Reading a nanobody interface with superoxide dismutase

A tyrosine on one helix of superoxide dismutase offers a binder both an aromatic face and a hydroxyl. It belongs to a largely helical site that also holds histidines, glutamates and lysines.

Target sequence: MAEKWETKDKLKPKGLDGISDQQIEYHFETHYKGYVNKLNEIWERLPNADRSKANQNYSELRELKLEETFNYDGALLHELYFESLANVKAQVPEFVKKQIEKDFGSYEKWVEDFKATGIAFRGWSLLVFDLNTGKLRNIGADAHNMNGIWNAIVILALDVYEHAYYTDYGAKRAPYLDAFMRNVKWDVVEKRLRQAIKAYEAFKS

Starting nanobody: QVQLQESGGGLVQPGGSLRLSCAASGTIYPLMIVGWYRQAPGKERELVASINLYGNTFYAESVEGRFTISRDNVKNTLYLQMNSLKPEDTAMYYCRDEDYASWGQGTQVTVSS

A model of the two together, with the target as the first chain:
Amino acid sequence: MAEKWETKDKLKPKGLDGISDQQIEYHFETHYKGYVNKLNEIWERLPNADRSKANQNYSELRELKLEETFNYDGALLHELYFESLANVKAQVPEFVKKQIEKDFGSYEKWVEDFKATGIAFRGWSLLVFDLNTGKLRNIGADAHNMNGIWNAIVILALDVYEHAYYTDYGAKRAPYLDAFMRNVKWDVVEKRLRQAIKAYEAFKS
Amino acid sequence: QVQLQESGGGLVQPGGSLRLSCAASGTIYPLMIVGWYRQAPGKERELVASINLYGNTFYAESVEGRFTISRDNVKNTLYLQMNSLKPEDTAMYYCRDEDYASWGQGTQVTVSS
């Protein structure tokens, strides 16, 4: 049987501060589910693509593999995004704050850079733990499958595609970024950071 | 390069119906996520309805129950069936490819008695 990515309906948040349930419904039901469904369609077709016709200018195999990463990362990044959202008014855990201070100089410098990255890119602002160096970094992406650093673990994903905020804010991205920050589930961020540090210890050895 | 062309707008009385179409060209593949937006005079564009390739839909609360979005993947065409039209539905209606932010030229819908 072909590999299958399951939609994770429990990740759909509700009652957020400054991000409406209507915006979340649109985002989850059409965009997130679209990426999952397309990924599964690609995985059904990919085993039967004709490898003998592989060609870097055009071939079915090339198209399937290009769209595979777009939809894989679309599904994954949206899951990471939705999982990190709740109206719980969480405090930044000391463990997370110390790592951010170490790698960025201060929490405030990190937030400034993270939001500025969200203004500067068309798709995502990502806080990642770079397994190659053992440091946190902010990276921007213009598409789900672009601009990533290999061997980095995504800790917090901020979706800045217009589909993430347009029904609430129109073209006004900046107030959406502030709303996103108010809804971060910092316990999720801490869990991801702790797992990434464990992976780094194994990776560097 | 995807090109979108809307049609089917017009003048209609309150309570009437219209069916909008949006034809996509410049691609051999069906569009993944497509939507209808509208812009009334002096207002910002607002999302009305969206549908993905797999039939998952979204409707704005202002139109739910009255409008139906659908698509024909063979013709690469998006539809909006608008029933029980109200004067507040008066707007320029646009279709959009949601992944690449491509817009059509728009079709005017005017609901007046």
């Amino acid at each position: 049987m072909a590999e299958k990515w399951e939609t994770k309906d429990k990740l759909k948040p509700k009652g957020l501060d400054g991000i409406s349930d209507q915006q979340i419904e649109y985002h989850f039901e059409t965009h997130y589910k679209g990426y999952v469904n397309k990924l599964n369609e690609i995985w059904e077709r990919l085993p039967n693509a004709d490898r003998s016709k592989a060609n870097q200018n055009y071939s079915e195999l090339r198209e399937l593999k290009l769209e595979e990463t777009f939809n894989y990362d679309g599904a994954l990044l949206h899951e990471l995004y939705f999982e990190s959202l709740a109206n719980v008014k969480a405090q930044v855990p000391e463990f997370v704050k110390k790592q951010i201070e170490k790698d960025f100089g201060s929490y405030e410098k990190w937030v400034e850079d993270f939001k500025a990255t969200g203004i500067a890119f068309r798709g995502w602002s990502l806080l990642v733990f770079d397994l190659n160096t053992g440091k946190l970094r902010n990276i921007g992406a213009d598409a789900h499958n672009m601009n990533g650093i290999w061997n980095a673990i995504v800790i917090l994903a901020l979706d800045v595609y217009e589909h993430a905020y347009y029904t609430d804010y129109g073209a006004k991205r900046a107030p959406y970024l502030d709303a996103f920050m108010r809804n971060v589930k910092w316990d999720v961020v801490e869990k991801r950071l702790r797992q990434a540090i464990k992976a780094y210890e194994a990776f560097k050895s | 390069q995807v090109q979108l062309q809307e049609s089917g707008g017009g003048l209609v009385q309150p309570g009437g119906s219209l069916r909008l179409s949006c034809a996509a060209s410049g691609t051999i593949y069906p569009l993944m996520i497509v939507g209808w937006y509208r812009q009334a005079p002096g207002k910002e564009r607002e999302l009305v309805a969206s549908i993905n390739l797999y039939g998952n839909t979204f409707y704005a609360e202002s139109v739910e129950g009255r409008f139906t979005i659908s698509r024909d993947n063979v013709k690469n065409t998006l539809y909006l069936q608008m029933n029980s039209l109200k004067p507040e539905d008066t707007a320029m209606y646009y279709c959009r490819d949601e992944d690449y932010a491509s817009w059509g030229q728009g079709t005017q819908v005017t609901v007046s008695s």

That tyrosine is target Y26. Numbering runs sequentially along each chain, without an antibody scheme. All structures and binding outcomes here are computer predictions, not measurements. Each design makes replacements in the reference, the best nanobody so far, and takes its place only by ranking higher.

Problem. What does I33Y in CDR1 do to the starting nanobody?

Solution. It is predicted to weaken binding. Binder I33 rests against target T30 and H31, whereas the tyrosine version has no reliable placement. The ring is probably too bulky for this spot.

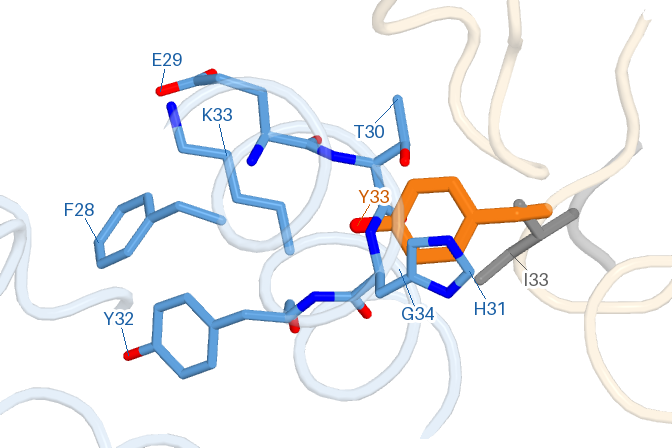
I33Y overlaid on the reference pose near target T30 and H31, with the old side chain gray, the new one orange and target residues blue. Here and below, any dashes link polar atoms that lie close in one sampled model; the text goes by what most predictions agree on, which may be fewer bonds.

Problem. How does M32L in CDR1 fare?

Solution. Computed binding goes up, and this becomes the reference. Leucine keeps methionine's contacts with target G34 and K38 and adds Y35. Binder I33 also reaches target Y35, and binder N52 meets target G34. A branched, less flexible side chain seems to fit this helix better.

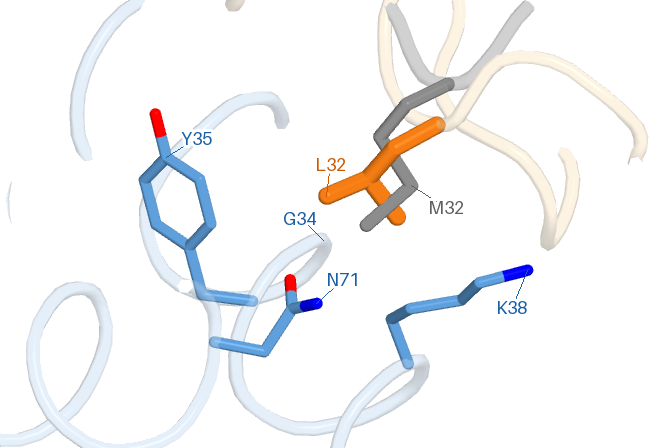
M32L beside target G34, Y35 and K38.

Problem. What follows from L32R in CDR1 with S50E, Y54D and F58L in CDR2?

Solution. The predicted loss is large, with no dependable pose. In the reference, binder L32 and Y54 both touch target K38, while binder S50 and F58 lie against target Y26. Adding three charges and removing two rings could disrupt either patch.

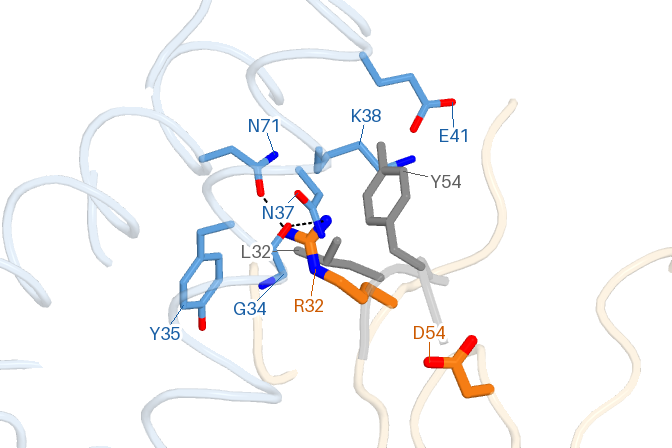
L32R and Y54D near target G34, Y35, N37, K38 and E41.

Problem. What do Y29R, L31I, I33V and V34M do together in CDR1?

Solution. They are expected to enhance affinity, and all four enter the reference. Binder Y29 only grazes target Y58 and E63, but arginine forms a salt bridge with E63, a plausible source of the gain. Binder V33 keeps target T30 and H31 while releasing Y35, and a few contacts elsewhere lapse. Binder positions 31 and 34 make no lasting contact before or after. No single replacement can be credited.

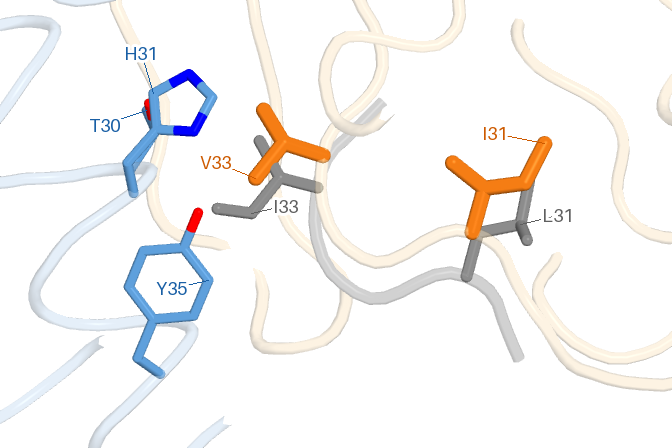
I33V and L31I with target T30, H31 and Y35.

Problem. What happens with L32N in CDR1, N52E in CDR2, and R96H and D99H in CDR3?

Solution. Computed binding drops sharply, and the pose becomes uncertain. The reference has binder L32 against target G34 and Y35, binder N52 hydrogen-bonded to the target T30 backbone, and binder R96 paired with target E162. Losing any of these might matter. Binder D99 only brushes target Y161.

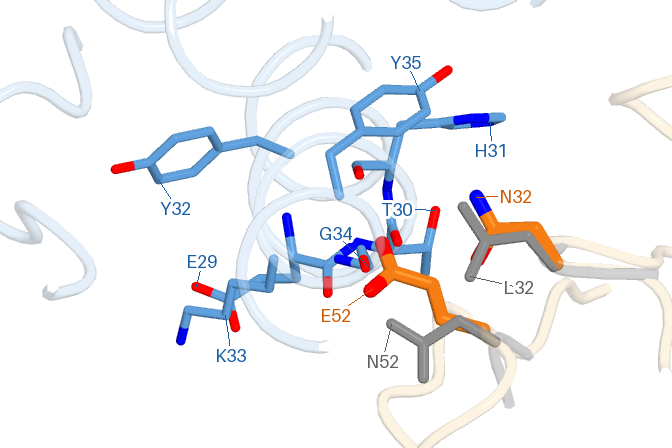
N52E and L32N overlaid on the reference pose near target T30, G34 and Y35.

Problem. How do L32V, N52H and R96Q, one in each CDR, compare with the reference?

Solution. The design ranks far lower and lacks a trustworthy pose. Valine has less reach toward target Y35, histidine changes the hydrogen-bond geometry at target T30, and neutral glutamine cannot form a salt bridge with target E162. Their effects cannot be separated.

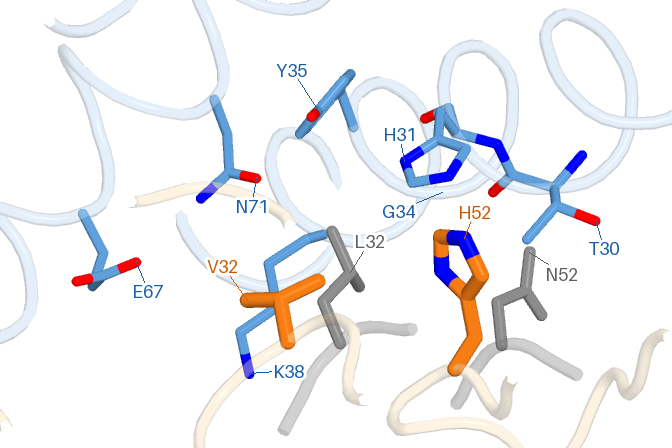
N52H and L32V near target T30, G34 and Y35.

Problem. What does N56S in CDR2 do alone?

Solution. It is expected to reduce affinity. Asparagine lies against target K33, while the shorter serine instead hydrogen-bonds to the target E29 backbone. The new bond apparently fails to repay the lost packing.

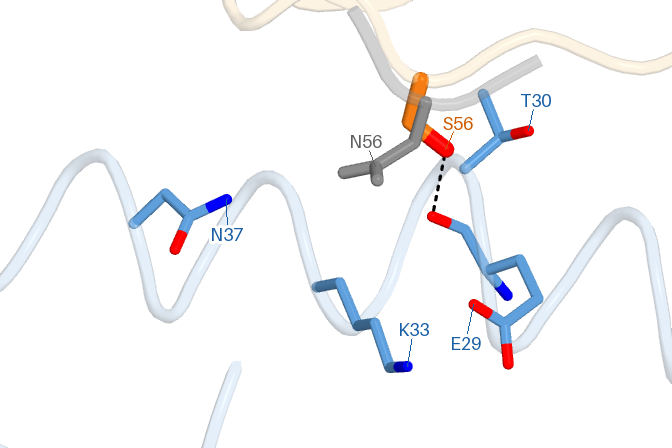
N56S beside target E29, T30 and K33.

Problem. What comes of V33T in CDR1 with S50D, N52A and Y54F in CDR2?

Solution. Binding is predicted to weaken greatly, and no placement is convincing. Alanine cannot make asparagine's side-chain bond to target T30, and phenylalanine lacks the hydroxyl to bond with target E41. Threonine adds polarity beside target H31, and aspartate adds charge beside target Y26. Any could contribute.

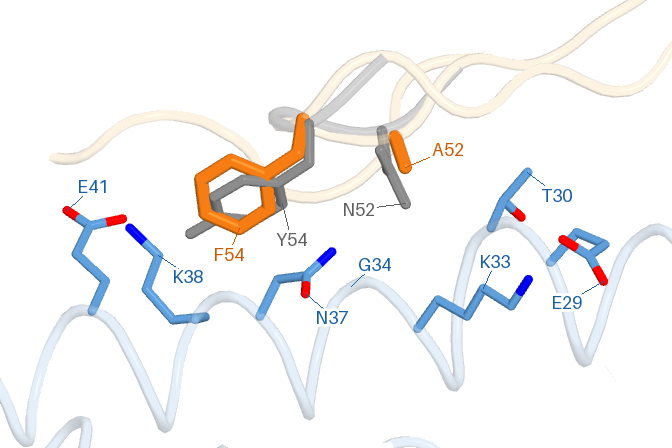
Y54F and N52A overlaid on the reference pose near target T30, N37, K38 and E41.

Problem. How does Y54Q in CDR2 fare with R96P, E98W and D99L in CDR3?

Solution. This is a large predicted loss, with the pose unresolved. It removes the ring lying on target N37 and K38, the charge paired with target E162, and the glutamate bonded to target Y26. Proline may also distort the loop.

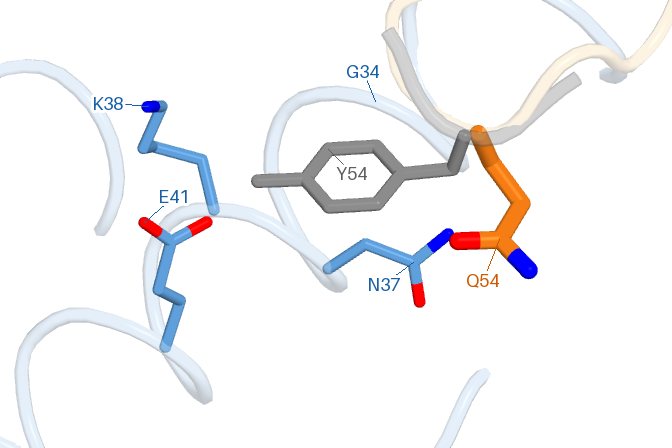
Y54Q overlaid on the reference pose near target N37, K38 and E41.

Problem. What do N56S and F58Y in CDR2 do with A101Q in CDR3?

Solution. The trio is predicted to strengthen binding and joins the reference. Binder S56 leaves target K33 and this time bonds to T30. Binder Y58 keeps target Q22 and Y26, trading E25 for T167. Where alanine makes no lasting contact, binder Q101 bonds to the backbones of target R122 and E162 and leans on Y161. Binder E44 gains a salt bridge with target K172, and binder S50 takes over from E98 in bonding to target Y26. Since N56S alone ranks lower, the gain probably depends on its companions.

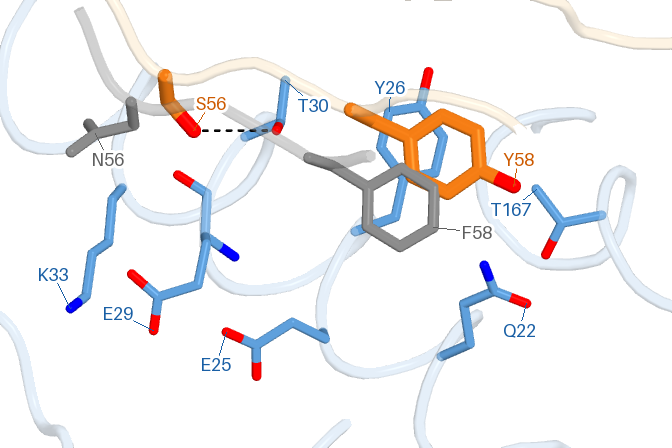
F58Y and N56S with target Q22, Y26, T30 and T167.

Problem. What is the effect of R29S and L32H in CDR1 with E98D in CDR3?

Solution. Expected affinity falls steeply, with no credible pose. Binder R29 now pairs with both target E63 and E67, which serine cannot do. Histidine puts a polar ring against target G34 and Y35, and aspartate shortens the side chain touching target H31. The cause may be shared.

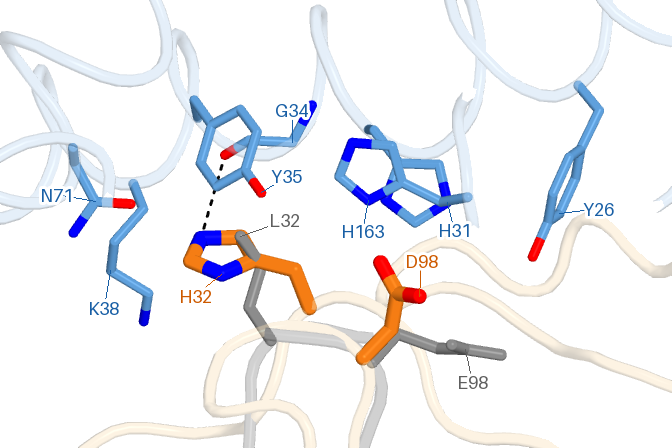
L32H and E98D near target H31, G34 and Y35.

Problem. What about L32D in CDR1 with N52S and L53I in CDR2?

Solution. The design ranks much lower, and its placement is unclear. Aspartate brings charge to leucine's contact with target G34 and Y35, and serine may be too short to reach the target T30 backbone. Binder L53 scarcely meets target K38, making it a less likely cause.

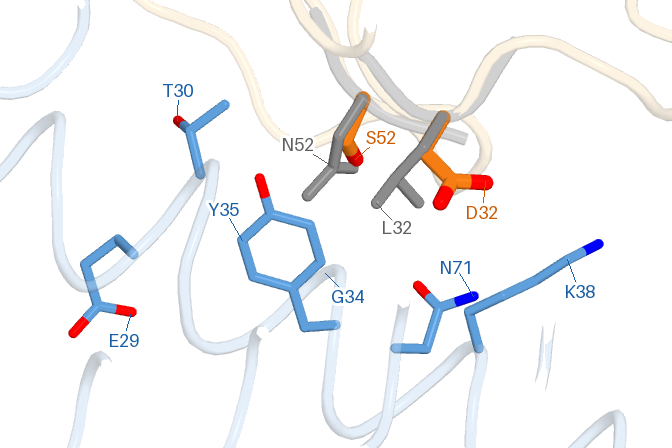
L32D and N52S overlaid on the reference pose near target T30, G34 and Y35.

Problem. What do R29Y, L32D, Y54A and D99N, spread across the CDRs, do?

Solution. Computed binding goes far down, without a settled pose. The design gives up the charge facing target E63 and E67, the leucine on target Y35, and the tyrosine bonded to target K38 and E41. It also neutralizes binder D99, which now bonds to target Y35 and touches F70. Blame cannot be assigned.

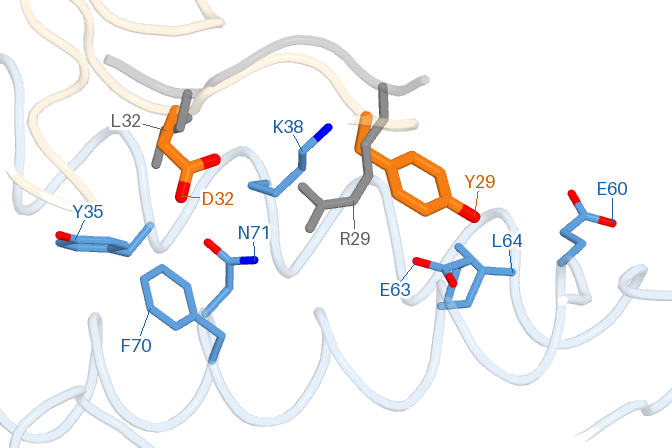
R29Y and L32D near target Y35, K38 and E63.

Problem. What does Y58R in CDR2 do?

Solution. It brings a large predicted loss. Arginine still touches target Q22 and Y26 and adds a bond to the Q22 backbone, but loses T167. The earlier phenylalanine also lacks that contact, so the likelier explanation is that a flexible, charged chain substitutes poorly for a ring against target Y26.

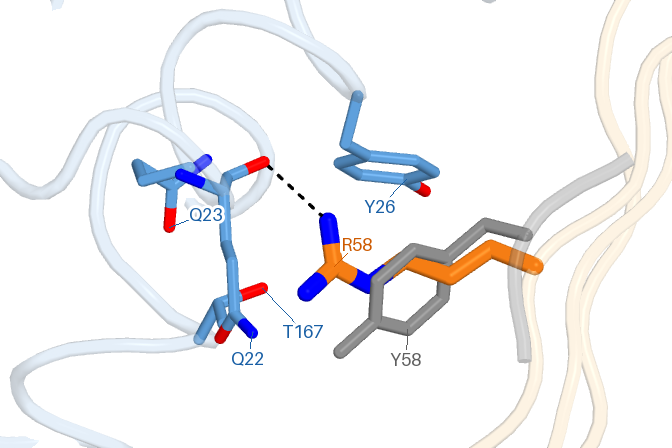
Y58R beside target Q22, Y26 and T167.

Problem. How does N52D in CDR2 fare?

Solution. It is expected to reduce affinity severely, leaving no reliable pose. Asparagine's amide can donate a hydrogen bond to the target T30 backbone. Aspartate has nearly the same shape but cannot donate, and its charge may clash with nearby target E29. This isolated replacement suggests that position 52 also contributes to the earlier combined losses.

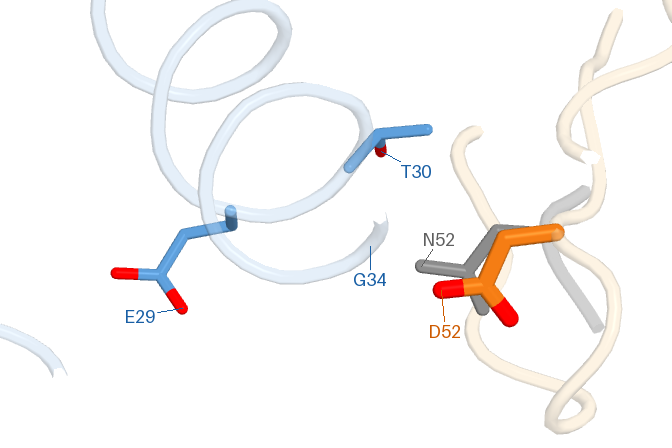
N52D near target E29, T30 and G34.

Problem. What follows from I31L in CDR1, S56N and Y58F in CDR2, and Y100F in CDR3?

Solution. Computed binding goes down. Binder F100 loses tyrosine's bond to target E67, and binder F58 exchanges target T167 for E25. Binder N56 trades target T30 for K33 and N37, while binder position 31 stays out of contact. Framework links to target K172 and Y166 lapse, although binder E98 regains its bond to target Y26. The missing hydroxyls may matter, but neither is tested alone here.

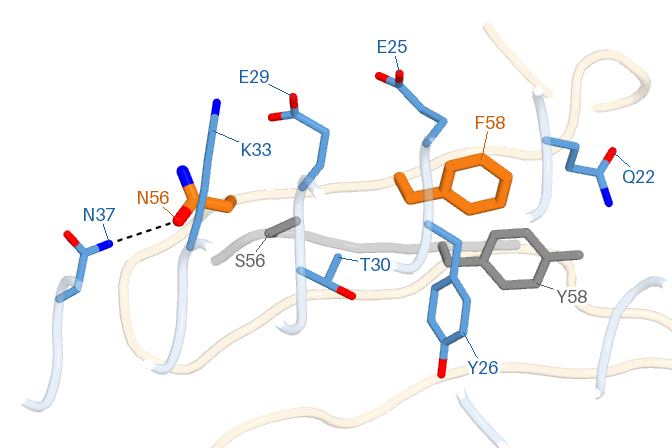
Y58F and S56N with target Q22, E25, Y26, K33 and N37.

Problem. What does L53Y in CDR2 do?

Solution. It is predicted to weaken binding. Leucine only skims target K38, and tyrosine does the same with K38 and E41. Binder L32 gains target K38, while binder D99 loses its bond to target Y35. These small shifts do not clearly explain the result.

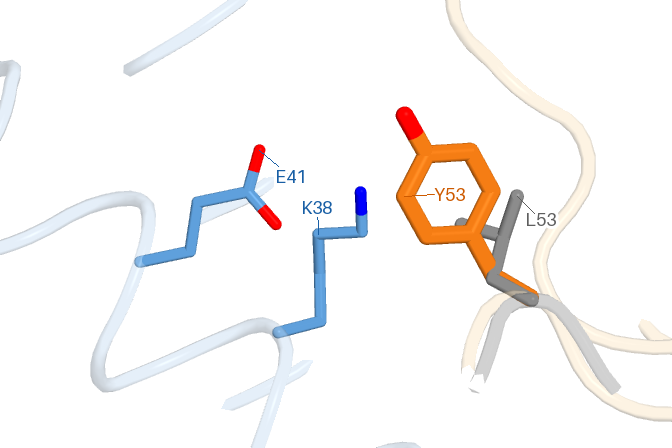
L53Y beside target K38 and E41.

The best design carries Y29R, L31I, M32L, I33V, V34M, N56S, F58Y and A101Q. It ranks far above the start in predicted binding, with moderate confidence in its interface.

Final nanobody: QVQLQESGGGLVQPGGSLRLSCAASGTIRPILVMGWYRQAPGKERELVASINLYGSTYYAESVEGRFTISRDNVKNTLYLQMNSLKPEDTAMYYCRDEDYQSWGQGTQVTVSS

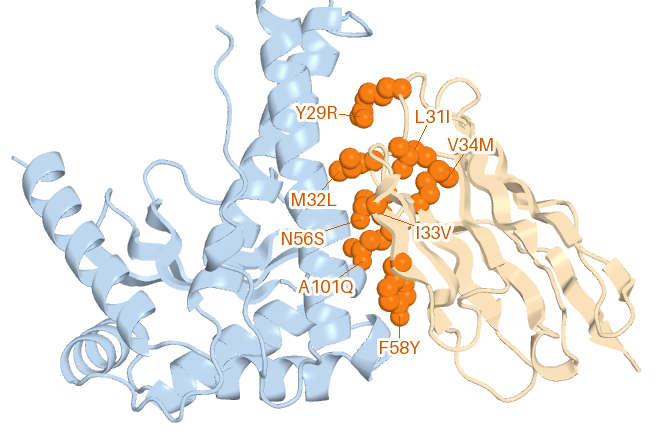
The final complex, with the target pale blue, the binder pale orange and side chains that differ from the start as orange spheres.

The predictions favor a binder with asparagine at 52 for the target T30 backbone, leucine at 32 against target G34 and Y35, and an aromatic ring at 58 against target Q22 and Y26. Single replacements support these three choices. Binder position 33 appears to need a compact aliphatic side chain beside target T30 and H31.

Combined replacements give weaker support for binder arginines at 29 and 96, facing target E63, E67 and E162, and binder tyrosines at 54 and 100, bonding to target E41 and E67. They also favor binder glutamine at 101, reaching the target R122 and E162 backbones. The predictions argue against tyrosine at binder positions 33 or 53, aspartate at 52, arginine at 58, and serine at 56 introduced on its own.